Scientist: The target is L-asparaginase from Enterobacterales, possibly a single domain of it.

Target sequence: MSAGNPNSITPPPSRSINAYFDVSKLTSLPKVEILYSYQAQDTAILDAALKSGAKGIVIAGNGNGNVSTNMEAAIGKLHQQGIPVVMSTRTGAGYVSTKSFAIGAGFLNPQKSRVLLQLALASGADLPQIASYFDHQR

Starting antibody Fv, numbered sequentially along each chain: VH: QVQLKESGPGLVAPSQSLSITCTVSGFPVAILQLSWIRQPPGKGLEWLGVIDIFNKKKYNSAFLSRLSISKDNSKSQVFLKMNSLQTDDTAIYYCVRIDHQQPHVWGAGTTVTVSS VL: DVLMTQTPLSLPVSLGDQASISCRSSQSYQHRFGVTYLEWYLQKPGQSPQLLIYKVSNRASGVPDRFSGSGSGTDFTLKINRVEAEDLGLYYCFQLFATPYTFGGGTKLEIK

In silico complex, binder last:
């Protein structure tokens, strides 16, 4: 019985994030930075983004959103501190699943991931809720 | 500065339905995550349910069959509807913005008495 | 649903005493990302509940430092170092680990 599982990972019907929200009355949203990460990159870029006022981060990685082991560890620490980090792919192709250390953007490209993360933060969502929002996007 | 104001019927007969409106100011209802909480007289607090930014709802399992939450972005309102009222549904009903990054915002509450 | 069991139901104290209130969850719910959303509220007579502690141990703005929260896993504690008259009332724990969110049954802090 599929009706008894409201947390199904089945994606919602195809819709633009902008079609869900009337953003005309929003004067500001929490700052979310998109960072392009290459394998073995300096993790200090995460700290710089946070010092500039970022409330969340989208990592635009290669292919399926893979990053170096050092970057994975750094992202994991931010999540343990309650700072959301979403993994997307800069190519815009493929699916990025949620990892043990970071939220996966699913099929969302980095720009759409940034918008969804901004809206989720503005709503007061916690990290599991943010992950759930991304699980339901295509 | 989010502000929440509940308005409800005051007195309701048993077996009838309850409708309570939460009017929201200072924050766009479209991106509001809002919960309903009640407190029966002389008893503890009960969380009833939530509506999220995608209009998905989660309800306390004790109320699942008779409770619905909805919102109207154009009126800046969130609604609680509860069917099949009994006298033990008498309570103060609050709308509450639950926020995991900032302090929660509570409405002042509205008292509903279920009596024949 | 996560059941929150709060003890004691009533806690008589003398002013100046230390008070300790326990809240136990029916499940050990660790957030995937390590944050435990457990709150403590005080409801004074005739007033709405007010937040004291969030995320297990963080005092809300304006809350005196005689209040402290601690705990992990399924066991959480609120302590009041020196009880004052304005501390009397009903205390609730509130879990935001998982929907449906749930409150503890309450503890009445009262004189003697």
């Amino acid at each position: 019985m599929s009706a008894g599982n409201p947390n199904s990972i089945t994606p919602p019907p195809s819709r633009s994030i902008n079609a869900y929200f009337d953003v005309s009355k929003l004067t500001s949203l929490p700052k979310v930075e998109i960072l392009y990460s290459y394998q073995a990159q300096d993790t200090a870029i995460l700290d710089a983004a946070l010092k500039s006022g970022a409330k969340g981060i989208v990592i635009a990685g290669n292919g399926n959103g893979n990053v170096s082991t050092n970057m994975e560890a750094a992202i994991g620490k931010l999540h343990q501190q309650g700072i959301p980090v979403v993994m997307s792919t800069r190519t815009g192709a493929g699916y990025v699943s949620t990892k043990s250390f970071a939220i996966g953007a699913g099929f969302l490209n980095p720009q759409k991931s940034r918008v969804l993360l901004q809206l989720a933060l503005a709503s007061g969502a916690d990290l599991p809720q943010i992950a759930s929002y991304f699980d339901h996007q295509r | 500065q989010v502000q929440l104001k509940e308005s409800g019927p005051g007195l309701v007969a048993p077996s009838q339905s309850l409708s309570i409106t939460c009017t929201v100011s200072g924050f766009p209802v479209a991106i509001l995550q809002l919960s309903w909480i009640r407190q029966p007289p002389g008893k503890g607090l009960e969380w009833l349910g939530v509506i999220d930014i995608f209009n998905k709802k989660k309800y306390n399992s004790a109320f699942l069959s008779r409770l619905s939450i909805s919102k109207d972005n154009s009126k800046s309102q969130v609604f609680l509807k509860m069917n099949s009222l009994q006298t033990d549904d008498t309570a103060i009903y609050y709308c509450v913005r639950i926020d995991h990054q900032q302090p929660h915002v509570w409405g002042a509450g509205t008292t509903v008495t279920v009596s024949s | 649903d996560v059941l929150m069991t709060q003890t004691p139901l009533s806690l008589p104290v003398s002013l100046g005493d230390q008070a300790s209130i326990s809240c136990r969850s029916s499940q050990s719910y660790q957030h995937r990302f390590g944050v435990t959303y457990l709150e403590w509220y005080l409801q004074k007579p005739g007033q709405s509940p007010q937040l004291l502690i969030y995320k297990v141990s963080n005092r809300a703005s304006g809350v005196p430092d005689r209040f402290s929260g601690s705990g992990s896993g399924t066991d959480f504690t609120l302590k009041i170092n020196r009880v004052e008259a304005e501390d009397l009332g009903l205390y609730y724990c509130f879990q935001l680990f998982a929907t449906p969110y749930t409150f503890g049954g309450g503890t009445k802090l009262e004189i003697k």

All structures and binding effects here are computed, not measured.

What happens with histidine in place of VL Phe33 and valine in place of VL Leu96?

Colleague: Phe33 rests against the target's His79, Ile103 and Leu127, while Leu96 grazes its Asp126. Computed binding goes down sharply, leaving no reliable pose. Histidine may be too polar for that largely hydrophobic patch, though either edit could be responsible.

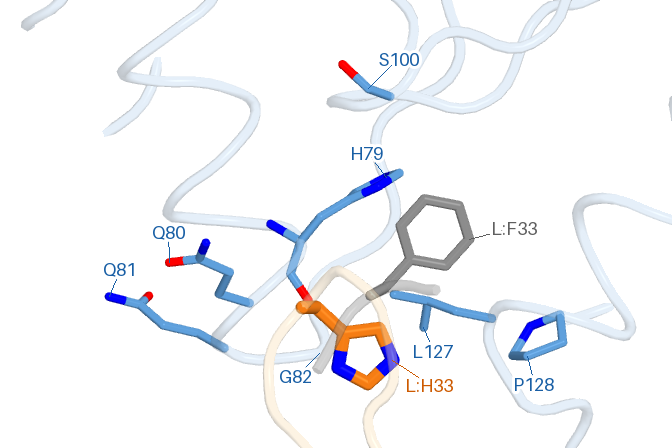
Histidine in place of VL Phe33, overlaid on the earlier pose near target His79 and Leu127, with the old side chain gray, the new orange and target residues blue. These views use one predicted model apiece and draw its polar contacts as dashes; only those that persist from model to model count as bonds in the text.

Scientist: What about histidine in place of VH Gln33, with asparagine in place of VL Phe33?

Colleague: Gln33 hydrogen-bonds to target Gln129, and Phe33 covers that same patch. The predicted effect is strongly negative, and the model cannot place the antibody confidently. Both polar replacements for Phe33 fare badly, suggesting a need for hydrophobic bulk, but neither comes alone.

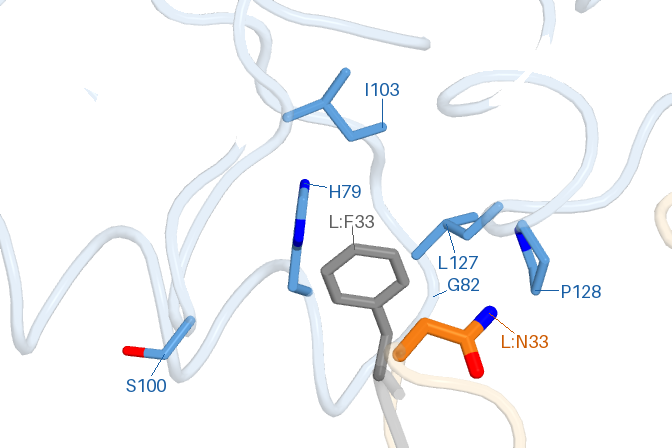
Asparagine in place of VL Phe33, overlaid on the earlier pose near target His79, Ile103 and Leu127.

Scientist: And tyrosine in place of VH Gln101?

Colleague: This CDR-H3 glutamine lies against target Gly124 and hydrogen-bonds to the backbone of Ala125. The variant is far less likely to bind, by the model. With no dependable pose, the contacts offer no explanation.

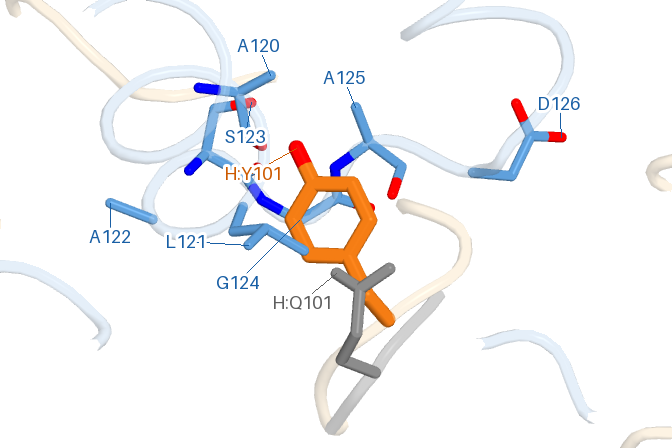
Tyrosine in place of VH Gln101, overlaid on the earlier pose beside target Gly124 and Ala125.

Scientist: How about methionine in place of VH Ile31 and glutamine in place of VL Tyr37?

Colleague: Ile31 touches target Phe21 and Leu26, and Tyr37 touches target Asp126. The pair is predicted to be neutral and is not kept. Met31 retains both neighbours and reaches the target's Asp22 and Leu119, while Gln37 has no lasting contact. VH Gln33 gains a hydrogen bond to the target's Gly124 backbone. Gains and losses may cancel.

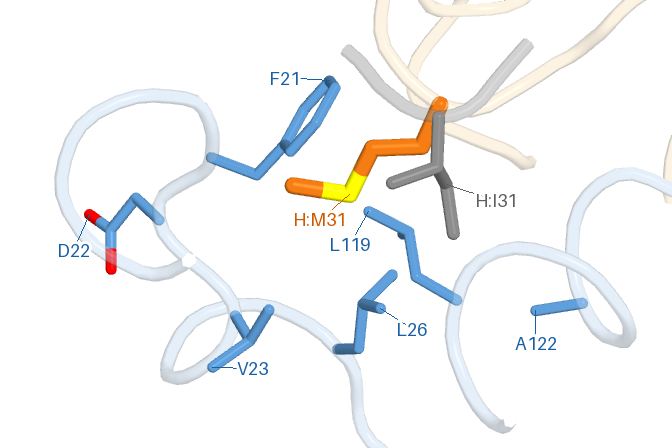
Methionine in place of VH Ile31, near target Phe21, Asp22, Leu26 and Leu119.

Scientist: What does serine in place of VH Phe27 do?

Colleague: Phe27 leans on target Ala122. Computed binding is about unchanged, so the starting design remains the running best. Serine loses that contact, but VH Ile31 gains a backbone-to-backbone hydrogen bond with target Ser123. The ring seems dispensable.

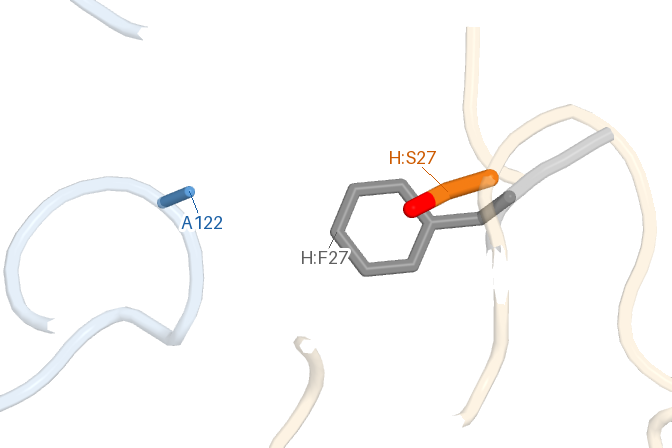
Serine in place of VH Phe27, near target Ala122.

Scientist: And leucine in place of VH Ile53?

Colleague: Ile53, in CDR-H2, sits against target Phe21, Leu119 and Tyr133. The modelled interface improves greatly, making this the running best. Leucine keeps all three contacts and adds target Ser123. It is just as large but branches farther from the backbone, which probably fits this hydrophobic surface better.

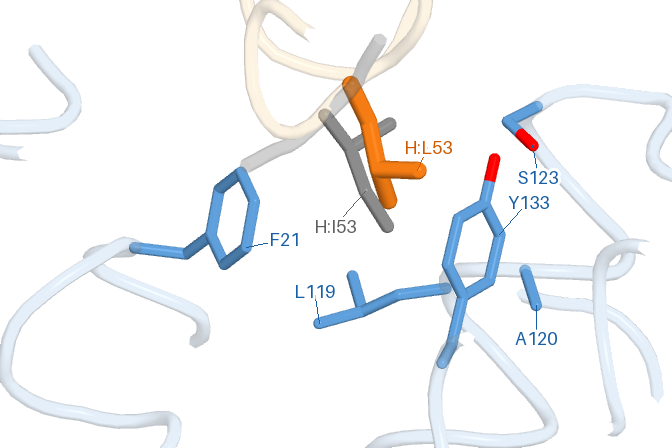
Leucine in place of VH Ile53, among target Phe21, Leu119, Ser123 and Tyr133.

Scientist: What comes of tryptophan in place of VH Asp52 and asparagine in place of VL His31?

Colleague: In the running best, Asp52 both touches and hydrogen-bonds to target Tyr133, while His31 meets target Pro128. The pair is predicted to be highly deleterious, and no convincing pose emerges. Tryptophan may crowd Tyr133 and break the bond, or asparagine may cover the proline poorly.

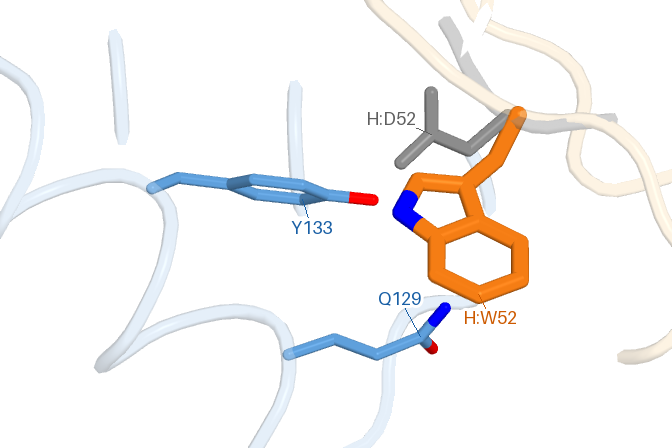
Tryptophan in place of VH Asp52, overlaid on the earlier pose near target Gln129 and Tyr133.

Scientist: How do tryptophan in place of VH Leu53 and glutamine in place of VH Ile98 fare?

Colleague: Leu53 contacts target Phe21, Leu119, Ser123 and Tyr133, and Ile98 brushes Ser123 and Gly124. The modelled interface deteriorates. Trp53 trades Ser123 for the target's Leu116 and Ala120 and hydrogen-bonds to Tyr133, while Gln98 makes no stable contact. The pose shifts, and VH Asp52 loses its hold on Tyr133. The larger ring may displace useful neighbours, although Gln98 could contribute.

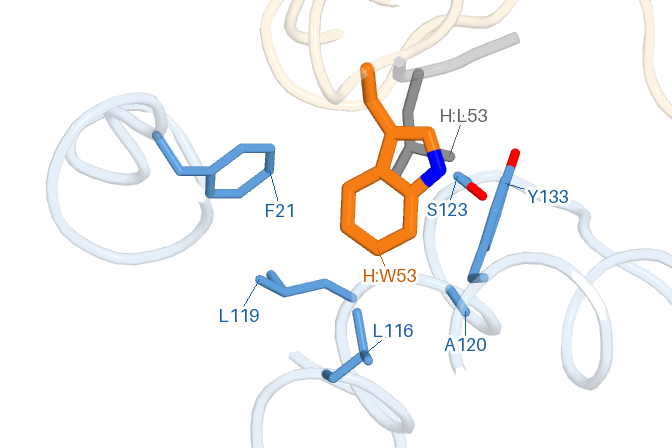
Tryptophan in place of VH Leu53, among target Phe21, Leu116, Leu119, Ala120 and Tyr133.

Scientist: What about arginine in place of VH Lys56?

Colleague: Lys56 only skims target Asn7 and Ser132. Computed binding stays about level, and the edit is left behind. Arginine reaches target Thr10 and the pose moves. VH His100 gains contact with target Gln129, but VH Asp52 loses its hydrogen bond to Tyr133, among other exchanges that apparently balance.

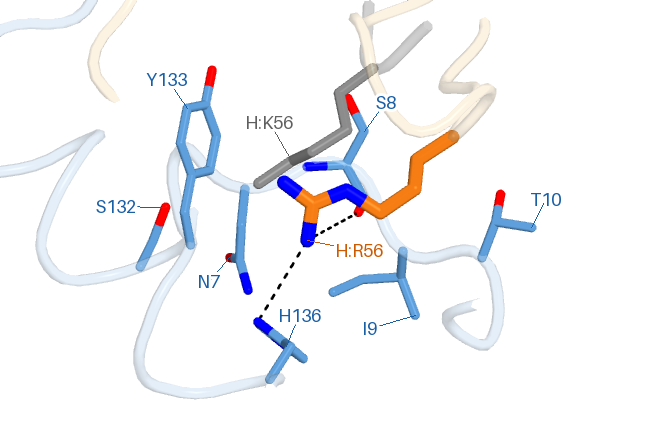
Arginine in place of VH Lys56, near target Asn7, Thr10 and Ser132.

Scientist: And serine in place of VH Ala30, with tyrosine in place of VH Gln101?

Colleague: Ala30 lightly touches target Phe21. Gln101 now lies against target Leu121 and still bonds to the Ala125 backbone. Computed binding goes up, and both edits join the running best. Ser30 remains marginal, while Tyr101 keeps the hydrogen bond and spreads over Leu121, Gly124 and Ala125, though VH His100 loses touch with Ala125. A flat ring plausibly suits these small residues. Yet the same tyrosine fares badly in the starting design, so any benefit seems to depend on VH Leu53, Ser30 or both.

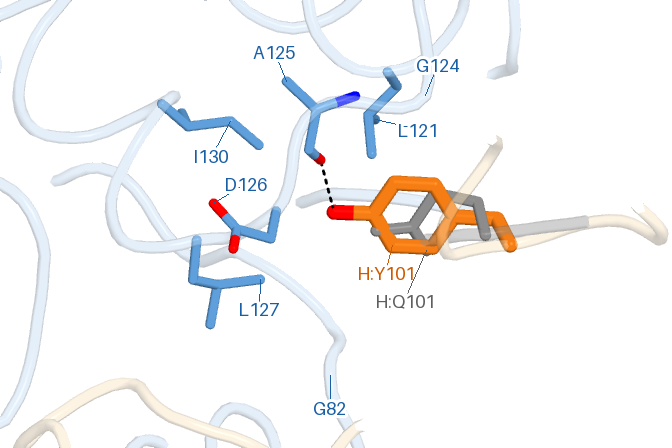
Tyrosine in place of VH Gln101, beside target Leu121, Gly124 and Ala125.

Scientist: What happens with leucine in place of VH Ile31 and tryptophan in place of VH Gln33?

Colleague: Ile31 contacts target Phe21 and Leu26, while Gln33 touches target Ser123 and hydrogen-bonds to Gln129. By the model, this variant is much less likely to bind, and its placement is uncertain. Tryptophan may be too bulky to preserve that bond, but the leucine's share is unknown.

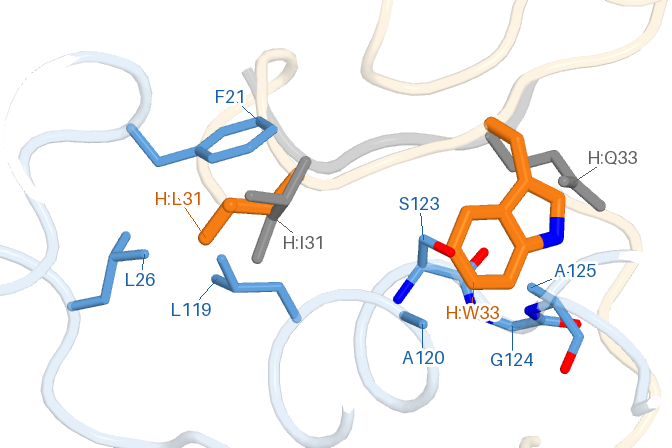
Leucine in place of VH Ile31 and tryptophan in place of VH Gln33, overlaid on the earlier pose near target Phe21, Leu26 and Ser123.

Scientist: How about aspartate in place of VH Lys58?

Colleague: Lys58 has no consistent contact with the target. The predicted effect is strongly negative, with no trustworthy pose. Contacts do not explain this, though reversing the charge might disturb CDR-H2 or longer-range electrostatics.

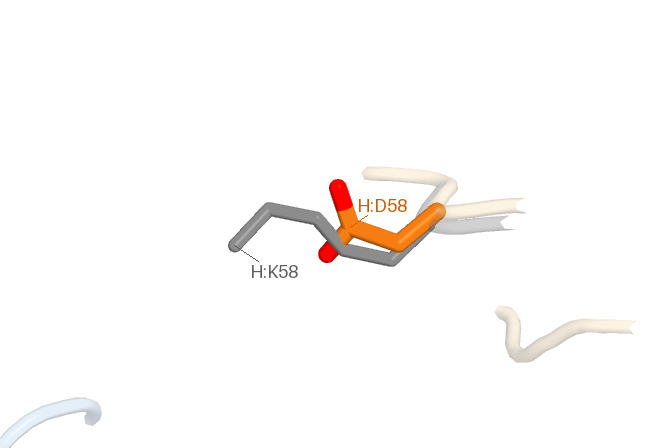
Aspartate in place of VH Lys58, overlaid on the earlier pose, with no target residue close enough to draw.

Scientist: And phenylalanine in place of VH Tyr101, with phenylalanine in place of VL Leu96?

Colleague: Tyr101 covers target Leu121, Gly124 and Ala125 and bonds to the Ala125 backbone, while Leu96 grazes target Asp126. Computed binding goes down steeply, and the model settles on no clear pose. The lost hydroxyl may matter, or a ring at VL 96 may crowd nearby loops.

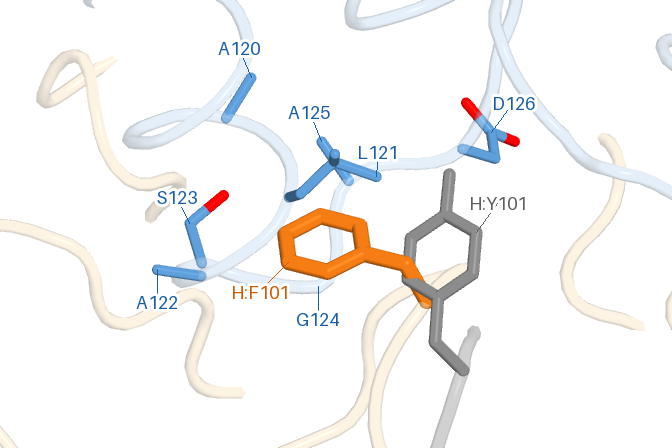
Phenylalanine in place of VH Tyr101, overlaid on the earlier pose near target Leu121, Gly124 and Ala125.

Scientist: What does asparagine in place of VH Pro28 do?

Colleague: Pro28 rests on target Leu26. The edit is predicted to be severely deleterious, yielding no credible pose. Proline probably supplies both a nonpolar contact and stiffness in CDR-H1, which asparagine cannot replace.

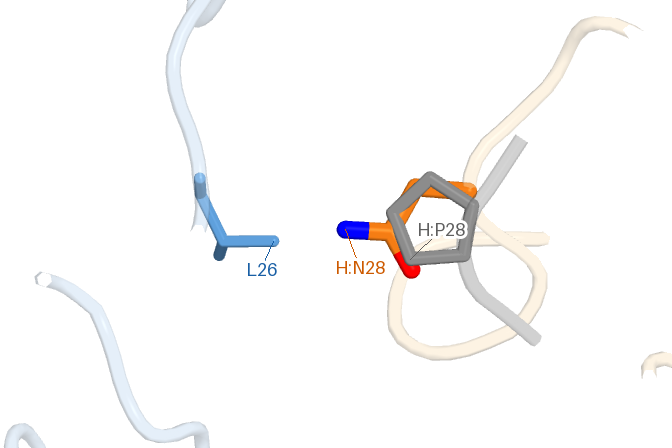
Asparagine in place of VH Pro28, overlaid on the earlier pose near target Leu26.

Scientist: What about alanine in place of VH Ser30 and arginine in place of VH Tyr101?

Colleague: Ser30 brushes target Phe21, and Tyr101 lies across target Leu121, Gly124 and Ala125. The predicted effect is negative, so neither edit stays. Ala30 is similarly peripheral. Arg101 keeps Leu121 and the Ala125 backbone bond but loses the packing against Gly124 and Ala125, and VL Phe33 loses target Ala131. Reduced coverage could explain the drop, though losing serine may also count.

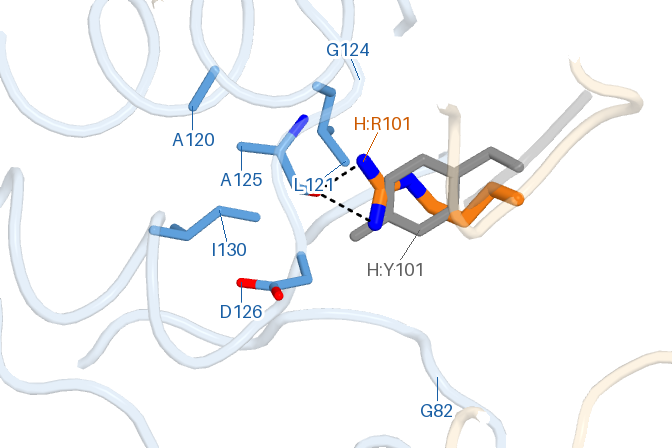
Arginine in place of VH Tyr101, near target Leu121, Gly124 and Ala125.

Scientist: Which design is best overall?

Colleague: The one with VH Ser30, Leu53 and Tyr101, which has a confidently modelled interface and is far more likely to bind than the start, by the model.

Final sequence: VH: QVQLKESGPGLVAPSQSLSITCTVSGFPVSILQLSWIRQPPGKGLEWLGVIDLFNKKKYNSAFLSRLSISKDNSKSQVFLKMNSLQTDDTAIYYCVRIDHYQPHVWGAGTTVTVSS VL: DVLMTQTPLSLPVSLGDQASISCRSSQSYQHRFGVTYLEWYLQKPGQSPQLLIYKVSNRASGVPDRFSGSGSGTDFTLKINRVEAEDLGLYYCFQLFATPYTFGGGTKLEIK

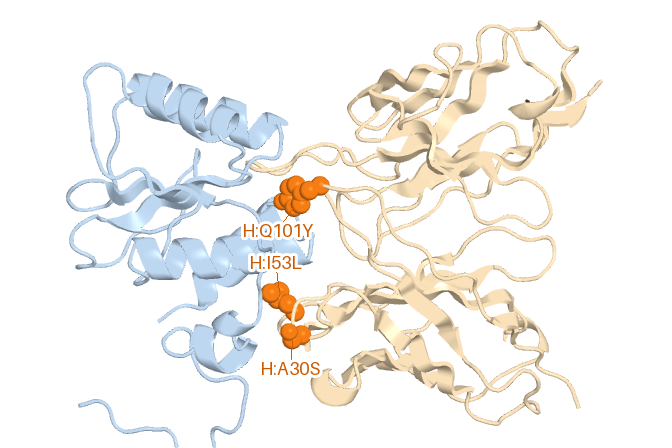
The whole final complex, with the target pale blue, the binder pale orange and side chains that differ from the start as orange spheres.

Scientist: So what does this target want from a binder?

Colleague: The predictions favor hydrophobic cover around the target's Phe21, Leu26, Leu119 and Tyr133, supplied by VH Pro28, Ile31, Leu53 and Phe54. Leucine at VH 53 is the clearest single gain. Beside these, they favor modest polar side chains, with VH Asp52 bonding to target Tyr133 and VH Gln33 to target Gln129.

CDR-H3 grips the target's backbone from Ala122 to Ala125 through VH Arg97, His100 and Tyr101, with the tyrosine favored only alongside Leu53 and Ser30. VL Phe33 covers target His79, Ile103 and Leu127, and VL His31 meets target Pro128. VH 27 and 56 appear more tolerant.

The predictions argue against asparagine at VH 28 and aspartate at VH 58. Less certainly, because those edits come in pairs, they also argue against tryptophan at VH 33, 52 or 53 and polar residues at VL 33.